# Shaping a minibinder against a flagellin repressor

The target is the phase 1 flagellin transcriptional repressor from Enterobacteriaceae: MNDISYGREAEKWPREYSMLARRIQFLRFNDYPVKLVSGNGQSIIGYISKFNQKENMILASDEAKGSNRIEVKLEFLASLEELPISENLTSRLIAADFFNVQPCEPTRKDFFSICNKCFKQGVGIKVHMLDGRILIGETTGVNACQVGMIRPNGNHMQIMFDWVSRITSSDYSD

The starting binder has 73 residues: MFTDRESVLAALEALMEKYRKEGNSDAYAMVMGVKEFVKRASPEEFERFLAGEGNKNYSAEEVREILDALERL

This is the structural model for those sequences.
């Protein structure tokens, strides 16, 4: 399959984070370390110590029950990567002050069709992020707001469409 | 029904494949999370799961729904 999508030109007023929220709670309850990347490409590595679902906000910390906490608003979250729980992970919250700053506008695109087609067919996708990252992996599900993928390193990742410029099937060369 | 952990994990993978082909992302994600739980479960947690009991991550109803779906594969 050789498809490319720049997304549908529809506006999405309130973002729904139900799929992401379910995964966040699992990761929090099981003490998985995570890498969180903002729409502007700022990243932190830490643990999800709390999730304020009413405010769509994660409290990230340097330890699973740590007191050194940083607020992460889901509206600025571009990707969440689940890191291996068995690694000797040192938290990297130092650069987190810039996470909730929006230096550019989100795309407000919908990539459901290409992602769902690839999901059903078992074909990988290539996701071009606004921050310049190119993320390749096998899809693990999709809704109107996000797609999950298993990276080549085996890590599960959630990618928010608001911060995506285009998506192609993995068989497609730009 | 009552099998070793590896047999349960293989069945969960087959169930994920079924939901993937159906385009059922919610069910796929649910079973994937259950597989991750079963992979890490203590022997006691695993036996409770096989008995259809709820846990910190999943209600008894959710567990029983998955076990029923596994039996129908």
């Amino acid at each position: 399959m050789n498809d490319i999508s720049y997304g549908r030109e529809a506006e999405k007023w309130p973002r729904e984070y139900s799929m992401l929220a379910r995964r966040i709670q699992f990761l929090r309850f099981n003490d998985y370390p995570v890498k969180l990347v903002s729409g502007n490409g700022q990243s932190i590595i830490g643990y999800i110590s709390k999730f304020n679902q009413k405010e769509n906000m994660i409290l990230a910390s340097d330890e699973a029950k740590g007191s050194n906490r940083i607020e992460v608003k889901l509206e600025f979250l571009a990707s969440l990567e689940e890191l291996p729980i068995s690694e000797n992970l040192t938290s990297r919250l130092i650069a987190a002050d810039f996470f909730n700053v929006q230096p550019c506008e989100p795309t407000r695109k919908d990539f459901f069709s290409i992602c769902n087609k690839c999901f059903k067919q078992g074909v990988g996708i290539k996701v071009h992020m606004l921050d310049g990252r190119i993320l390749i992996g096998e899809t693990t599900g999709v809704n109107a707001c996000q797609v999950g993928m298993i990276r080549p390193n085996g890590n599960h990742m959630q990618i928010m469409f608001d911060w995506v410029s285009r998506i192609t099937s993995s068989d497609y060369s730009d | 029904m009552f099998t070793d952990r590896e047999s349960v994990l293989a069945a969960l993978e087959a169930l994920m494949e079924k939901y993937r082909k159906e385009g059922n992302s919610d069910a796929y994600a649910m079973v994937m999370g259950v597989k991750e739980f079963v992979k890490r479960a203590s022997p006691e947690e695993f036996e409770r799961f096989l008995a259809g009991e709820g846990n910190k991550n999943y209600s008894a109803e959710e567990v029983r729904e998955i076990l029923d779906a596994l039996e129908r594969l």

The target site includes a helical stretch carrying R22, R23 and F26, a second carrying F119 and K120, and strand residues such as E82, T140 and H156. The binder meets it mainly with helix 2, flanked by the end of helix 1 and a loop around N57.

Every structure and binding outcome here is computed rather than measured. Each round mutates the baseline, meaning the best binder so far.

## Helix 2 and the neighbouring loop

Round 1. Does the G33P, E36K, R40Y variant bind more tightly than the baseline?

Prediction: No, far less tightly. The variant has no reliable placement on the target. Proline may disrupt helix 2, and lysine puts a positive charge where binder E36 forms a salt bridge with target R23. Binder R40, which rests against target Y32, also changes, so no single cause stands out.

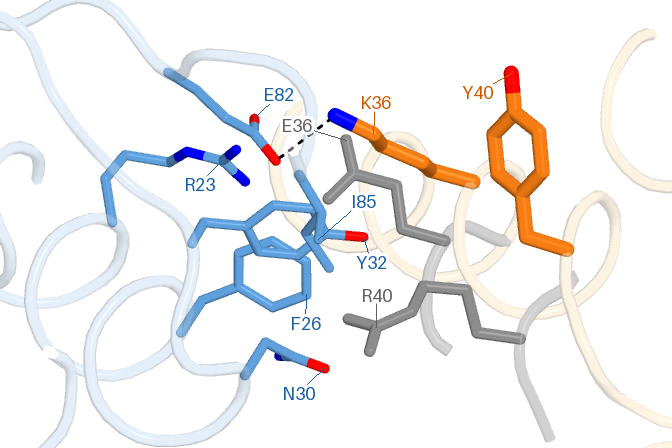
E36K and R40Y near target R23, F26 and Y32, with old side chains in gray, new ones in orange and target residues in blue. Each close-up shows one of several predicted models, with close polar atoms joined by dashes; the text follows the consensus of the predictions, so the two can differ.

Round 2. What is the expected binding outcome of M32R, E36Q and K56R?

Prediction: Probably much diminished binding. Binder M32 lies against target T140 and H156. Arginine there reaches target E82 and H156, but sits near the like-charged target R23, a possible penalty. Binder Q36 replaces the salt bridge to R23 with a hydrogen bond, and loop residue R56 bonds to the backbone of target F29. New polar contacts do not guarantee a better design.

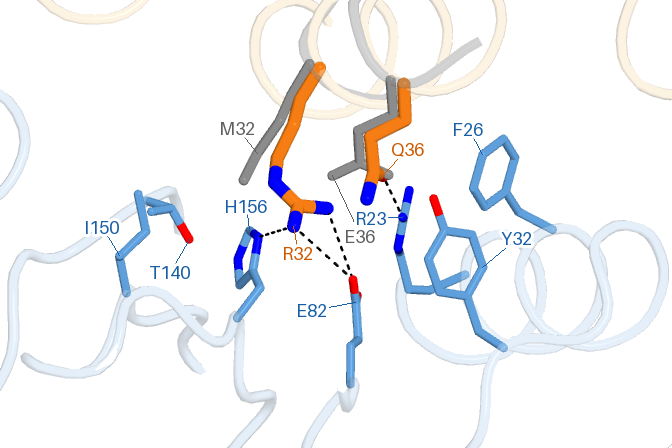
E36Q and M32R among target R23, F26, E82 and H156.

Round 3. With V31A, F37W and Y58F, does the binder hold the target more tightly?

Prediction: No, binding is essentially unchanged. Binder position 31 makes no lasting contact either way, while positions 37 and 58 lose their faint touch on target F26. Small shifts elsewhere may cancel out, and the baseline stays.

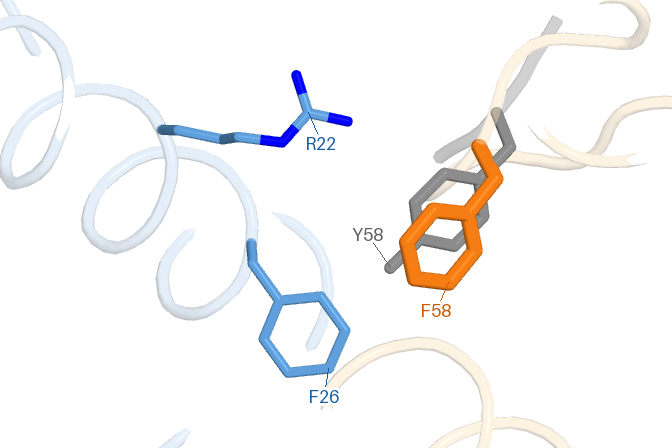
Y58F beside target R22 and F26.

Round 4. Do K21W, Y28W and E36L push affinity up or down?

Prediction: Down, sharply, with no dependable bound structure. Binder K21 only grazes target K120, but Y28 sits against target F119 and T140, where tryptophan may be too large. Leucine at 36 also cannot pair with target R23. Either change could be responsible.

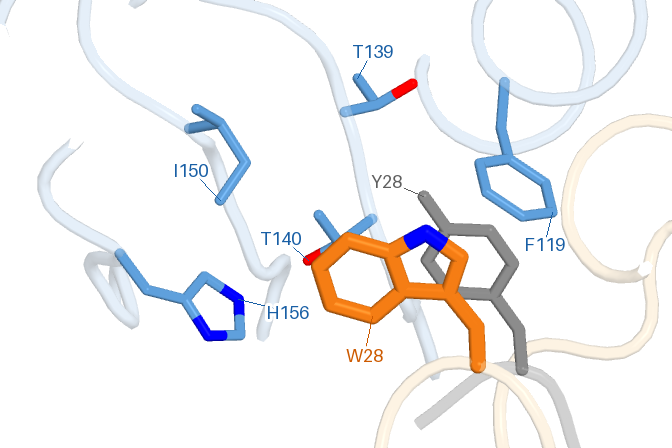
Y28W near target F119, T140 and H156.

Round 5. Does the M32F variant lose affinity for the target?

Prediction: Yes, a great deal. This mutation alone leaves the complex without a trustworthy arrangement. The space by target T140 and H156 seems to accept flexible methionine but not a broad, rigid ring.

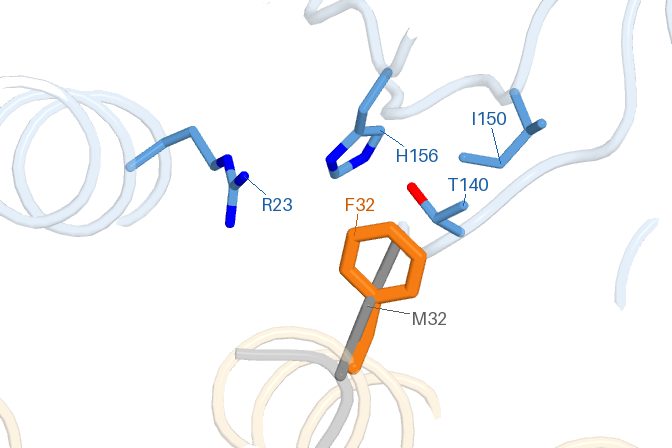
M32F beside target R23, T140 and H156.

## The turn between helices 1 and 2

Round 6. Does G23D leave the target bound more firmly?

Prediction: No, far less firmly, and the binder's placement becomes uncertain. Binder G23 skims target N116, F119 and K120. Glycine may be needed for the turn's shape or for this close approach, although such light contacts cannot settle the reason.

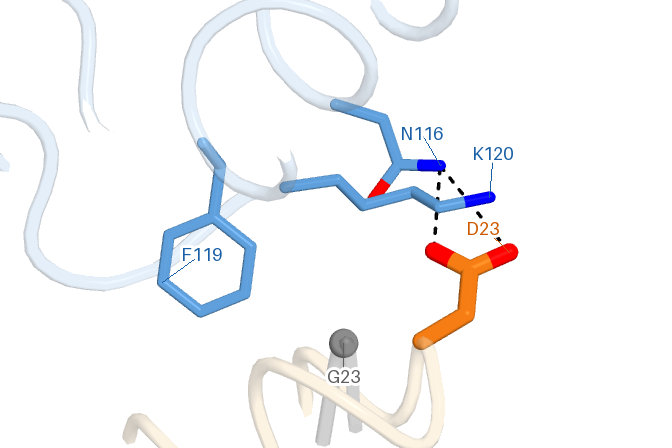
G23D near target N116, F119 and K120.

Round 7. Does the E22T variant bind more tightly than the baseline?

Prediction: No, about as tightly. Both side chains merely brush target K120, so the negative charge at this end of helix 1 seems to add little. The starting design remains the baseline.

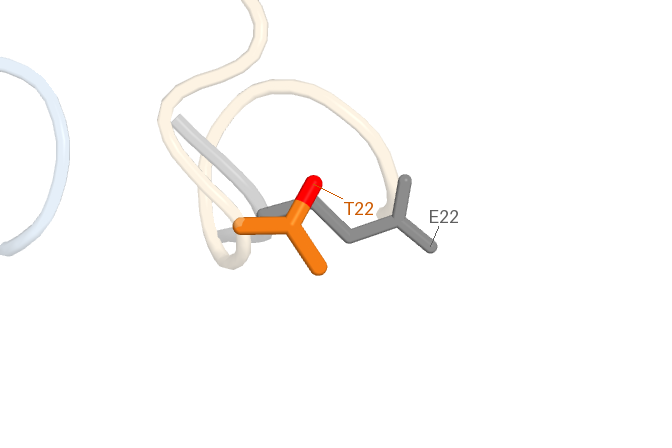
E22T, with no target residue close enough to be drawn.

## The face of helix 2 and its surroundings

Round 8. What is the expected binding outcome of A29Q?

Prediction: Probably improved binding. Binder A29 makes no sustained contact, whereas glutamine reaches target M19 and hydrogen-bonds to the backbone of target T140. Its length and neutral amide appear to suit this gap. A29Q enters the baseline.

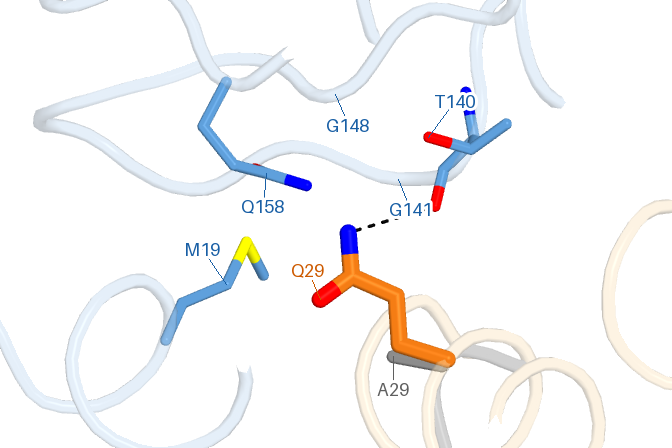
A29Q near target M19, T140 and G141.

Round 9. With Q29M, E36F, F37W and Y58D, does the binder hold the target more tightly?

Prediction: No; binding is much weaker. Binder M29 lies against target R23, T140 and H156 but cannot make glutamine's hydrogen bond. F36 gives up the salt bridge to target R23, and positions 36, 37 and 58 all lose touch with target F26. These losses probably add up.

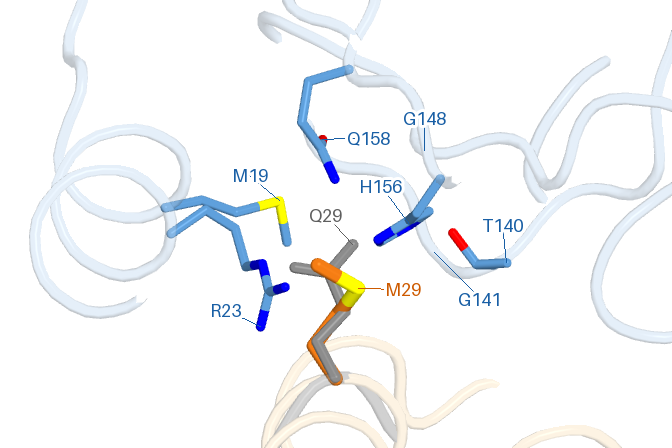
Q29M among target M19, R23, T140 and H156.

Round 10. Do S25M, Y28N and R40M push affinity up or down?

Prediction: Steeply down, and no convincing complex emerges. In the baseline, binder S25 hydrogen-bonds to the backbone of target V142, Y28 covers target F119 and T140, and R40 bonds to target Y32. The mutations remove a small hydroxyl, a ring and a charge together, so their effects cannot be separated.

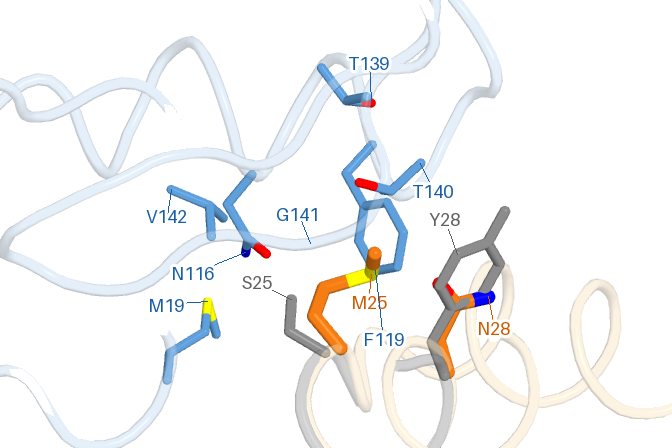
S25M and Y28N, laid onto the baseline's pose, near target F119, T140 and V142.

Round 11. Does the M32D variant lose affinity for the target?

Prediction: No, affinity is roughly preserved. Aspartate trades methionine's packing for a hydrogen bond to target H156, while binder R40 loses its hold on target Y32 and I85. Position 32 apparently need not be hydrophobic. The baseline keeps M32.

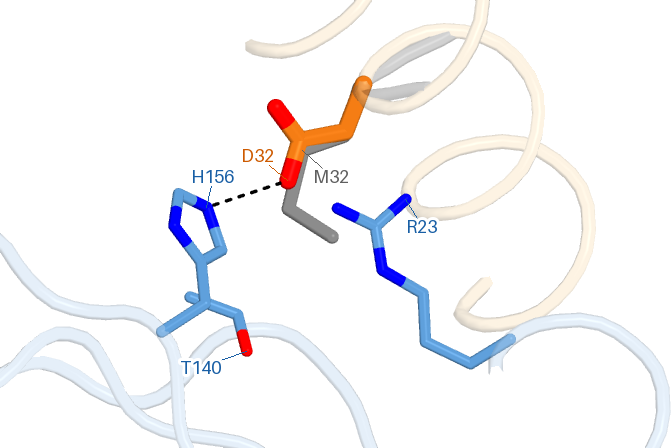
M32D beside target R23, T140 and H156.

Round 12. Do G33M, F37W and Y58F leave the target bound more firmly?

Prediction: Yes, more firmly. Binder G33 hardly reaches the target, but methionine settles against target R22, R23 and F26. Binder W37 now meets F26 too, and F58 keeps tyrosine's contact with it. Target R22 exchanges binder D26 for a salt bridge with E62 and a bond to the N57 backbone.

F37W and Y58F bring no predicted gain in round 3, which hints that methionine completes a hydrophobic cluster, although G33M is never tested alone. All three mutations carry forward.

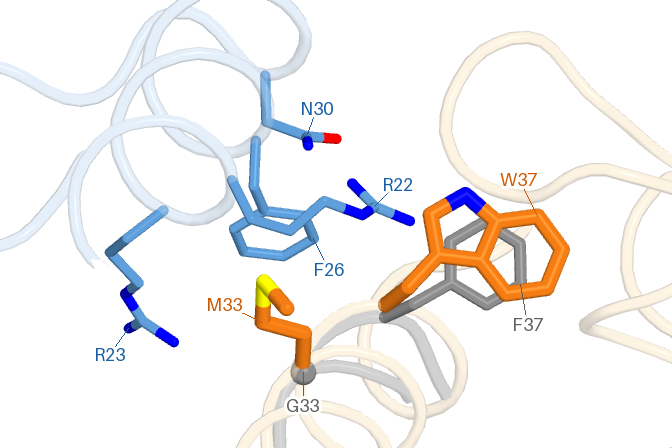
G33M and F37W around target R22, R23 and F26.

Round 13. Does the E22H, E36Q, E62W variant bind more tightly than the baseline?

Prediction: No, about as tightly. Binder E36 pairs with target R23 but lies near the negative target E82, whereas Q36 hydrogen-bonds to both. Meanwhile W62 in helix 4 drops the salt bridge to target R22, which returns to binder D26, and H22 makes no stable contact. Gains and losses may balance, and nothing carries forward.

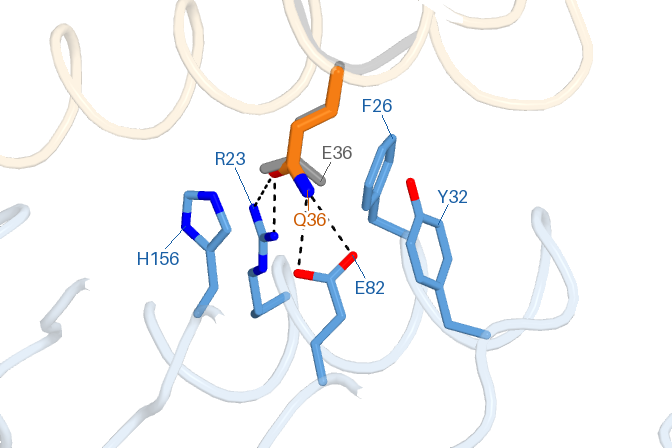
E36Q among target R23, F26 and E82.

Round 14. What is the expected binding outcome of M30L, M32L, E36Q and L70M?

Prediction: Probably improved binding. Binder Q36 again links target R23 and E82, this time with the E62 salt bridge intact. Removing the repulsion from E82 plausibly helps, though no variant isolates it. Binder L32 keeps contact with target H156 but not T140. Position 30 only grazes target R22, and position 70 stays off the interface. All four mutations join the baseline.

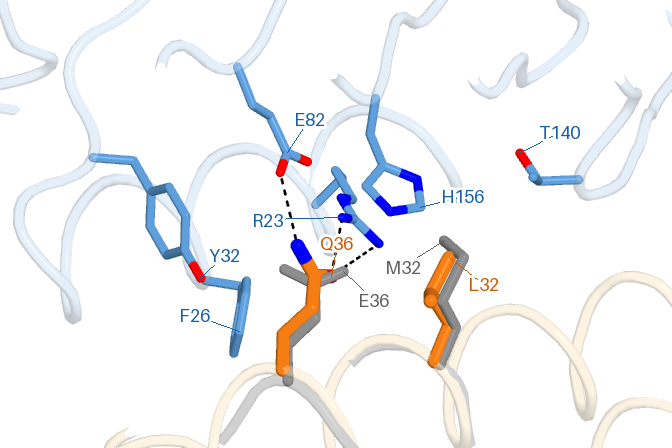
E36Q and M32L near target R23, F26, E82 and H156.

Round 15. With L32Y, M33K and R40H, does the binder hold the target more tightly?

Prediction: No; binding is far weaker. Binder Y32 touches target I150 and H156, but puts a ring where phenylalanine fares badly. K33 still meets target F26 yet brings a positive charge near target R22, which loses its bonds to binder N57 and E62. H40 gives up arginine's contacts with target N30 and I85. Each could contribute.

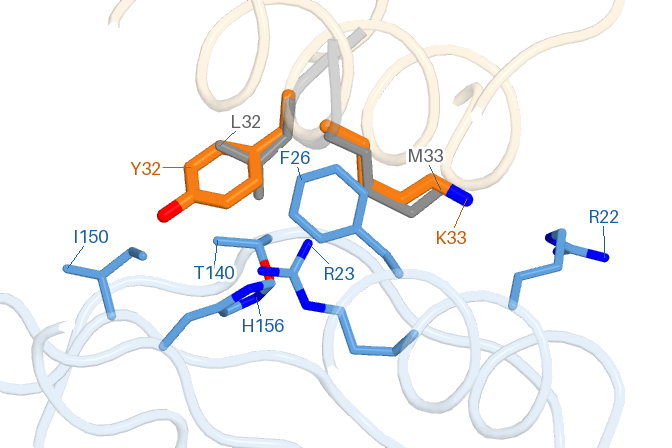
M33K and L32Y near target R22, F26, I150 and H156.

Round 16. Do S25N, Q29E, M33A and F58L push affinity up or down?

Prediction: Down, by a wide margin. Binder N25 keeps the bond to target V142 and adds one to target N116. E29 gains a salt bridge with target R22 but loses the hydrogen bonds that Q29 now makes to target R23 and T140. The smaller A33 and L58 pull away from target F26, as does W37. The lost bonds and packing likely outweigh the additions.

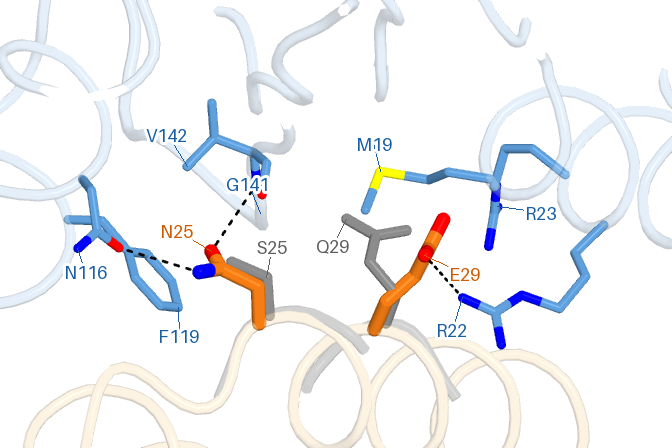
S25N and Q29E near target R22, R23, N116 and V142.

## The end of helix 1

Round 17. Does the R20G, K21D, E22A variant lose affinity for the target?

Prediction: No, affinity is about the same. Binder R20 hydrogen-bonds to the backbone of target F119 and K120, contacts that glycine all but abandons. D21 and A22 only brush K120. The contacts do not explain this tolerance, but R20 seems less important than it looks. The baseline stands.

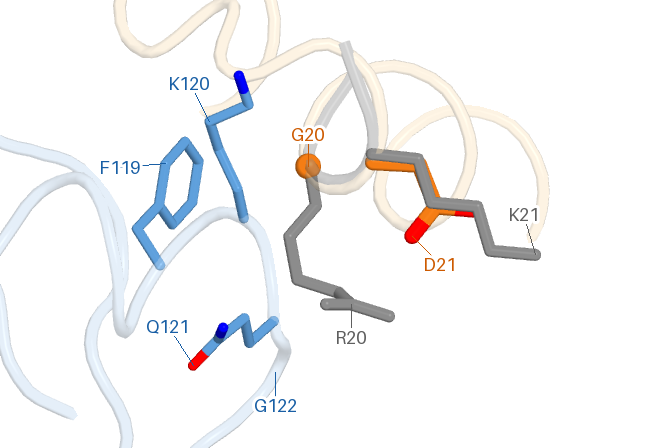
R20G and K21D beside target F119, K120 and G122.

## What this target wants

The best design comes from round 14 and is predicted to bind far better than the start, with a confidently modelled interface. It carries A29Q, M30L, M32L, G33M, E36Q, F37W, Y58F and L70M.

Its sequence is: MFTDRESVLAALEALMEKYRKEGNSDAYQLVLMVKQWVKRASPEEFERFLAGEGNKNFSAEEVREILDAMERL

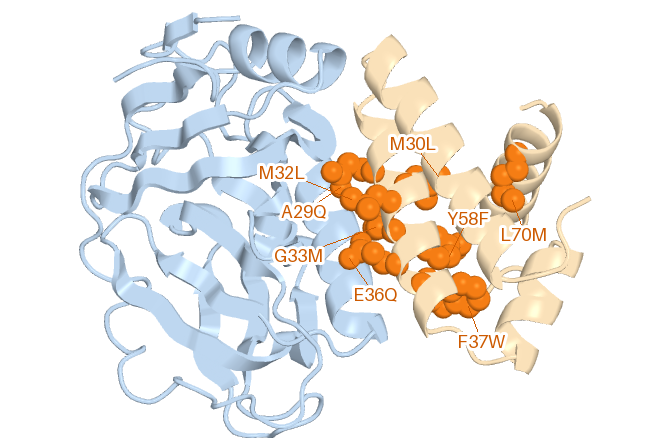
The whole final complex, with the target pale blue, the binder pale orange and side chains that differ from the start as orange spheres.

The predictions favor an interface carried by helix 2, with neutral amides facing the target's polar groups. Glutamine at binder position 29, reaching target T140 and R23, is the clearest single gain. Glutamine at 36 suits the opposite charges of target R23 and E82, though its benefit appears only in combination.

Around target F26, they favor a hydrophobic cluster of binder M33, W37 and F58, with E62 nearby to pair with target R22. Beside target H156, binder position 32 accepts methionine, leucine or aspartate. Binder S25, Y28 and R40 are worth keeping, although they are only ever changed alongside other residues, while positions 20 to 22 look tolerant.

The predictions argue against replacing binder G23 with aspartate or placing an aromatic ring at 32. Less certainly, they disfavor proline at 33, a hydrophobic residue at 36, and positive charges at 32, 33 or 36, close to target R22 and R23.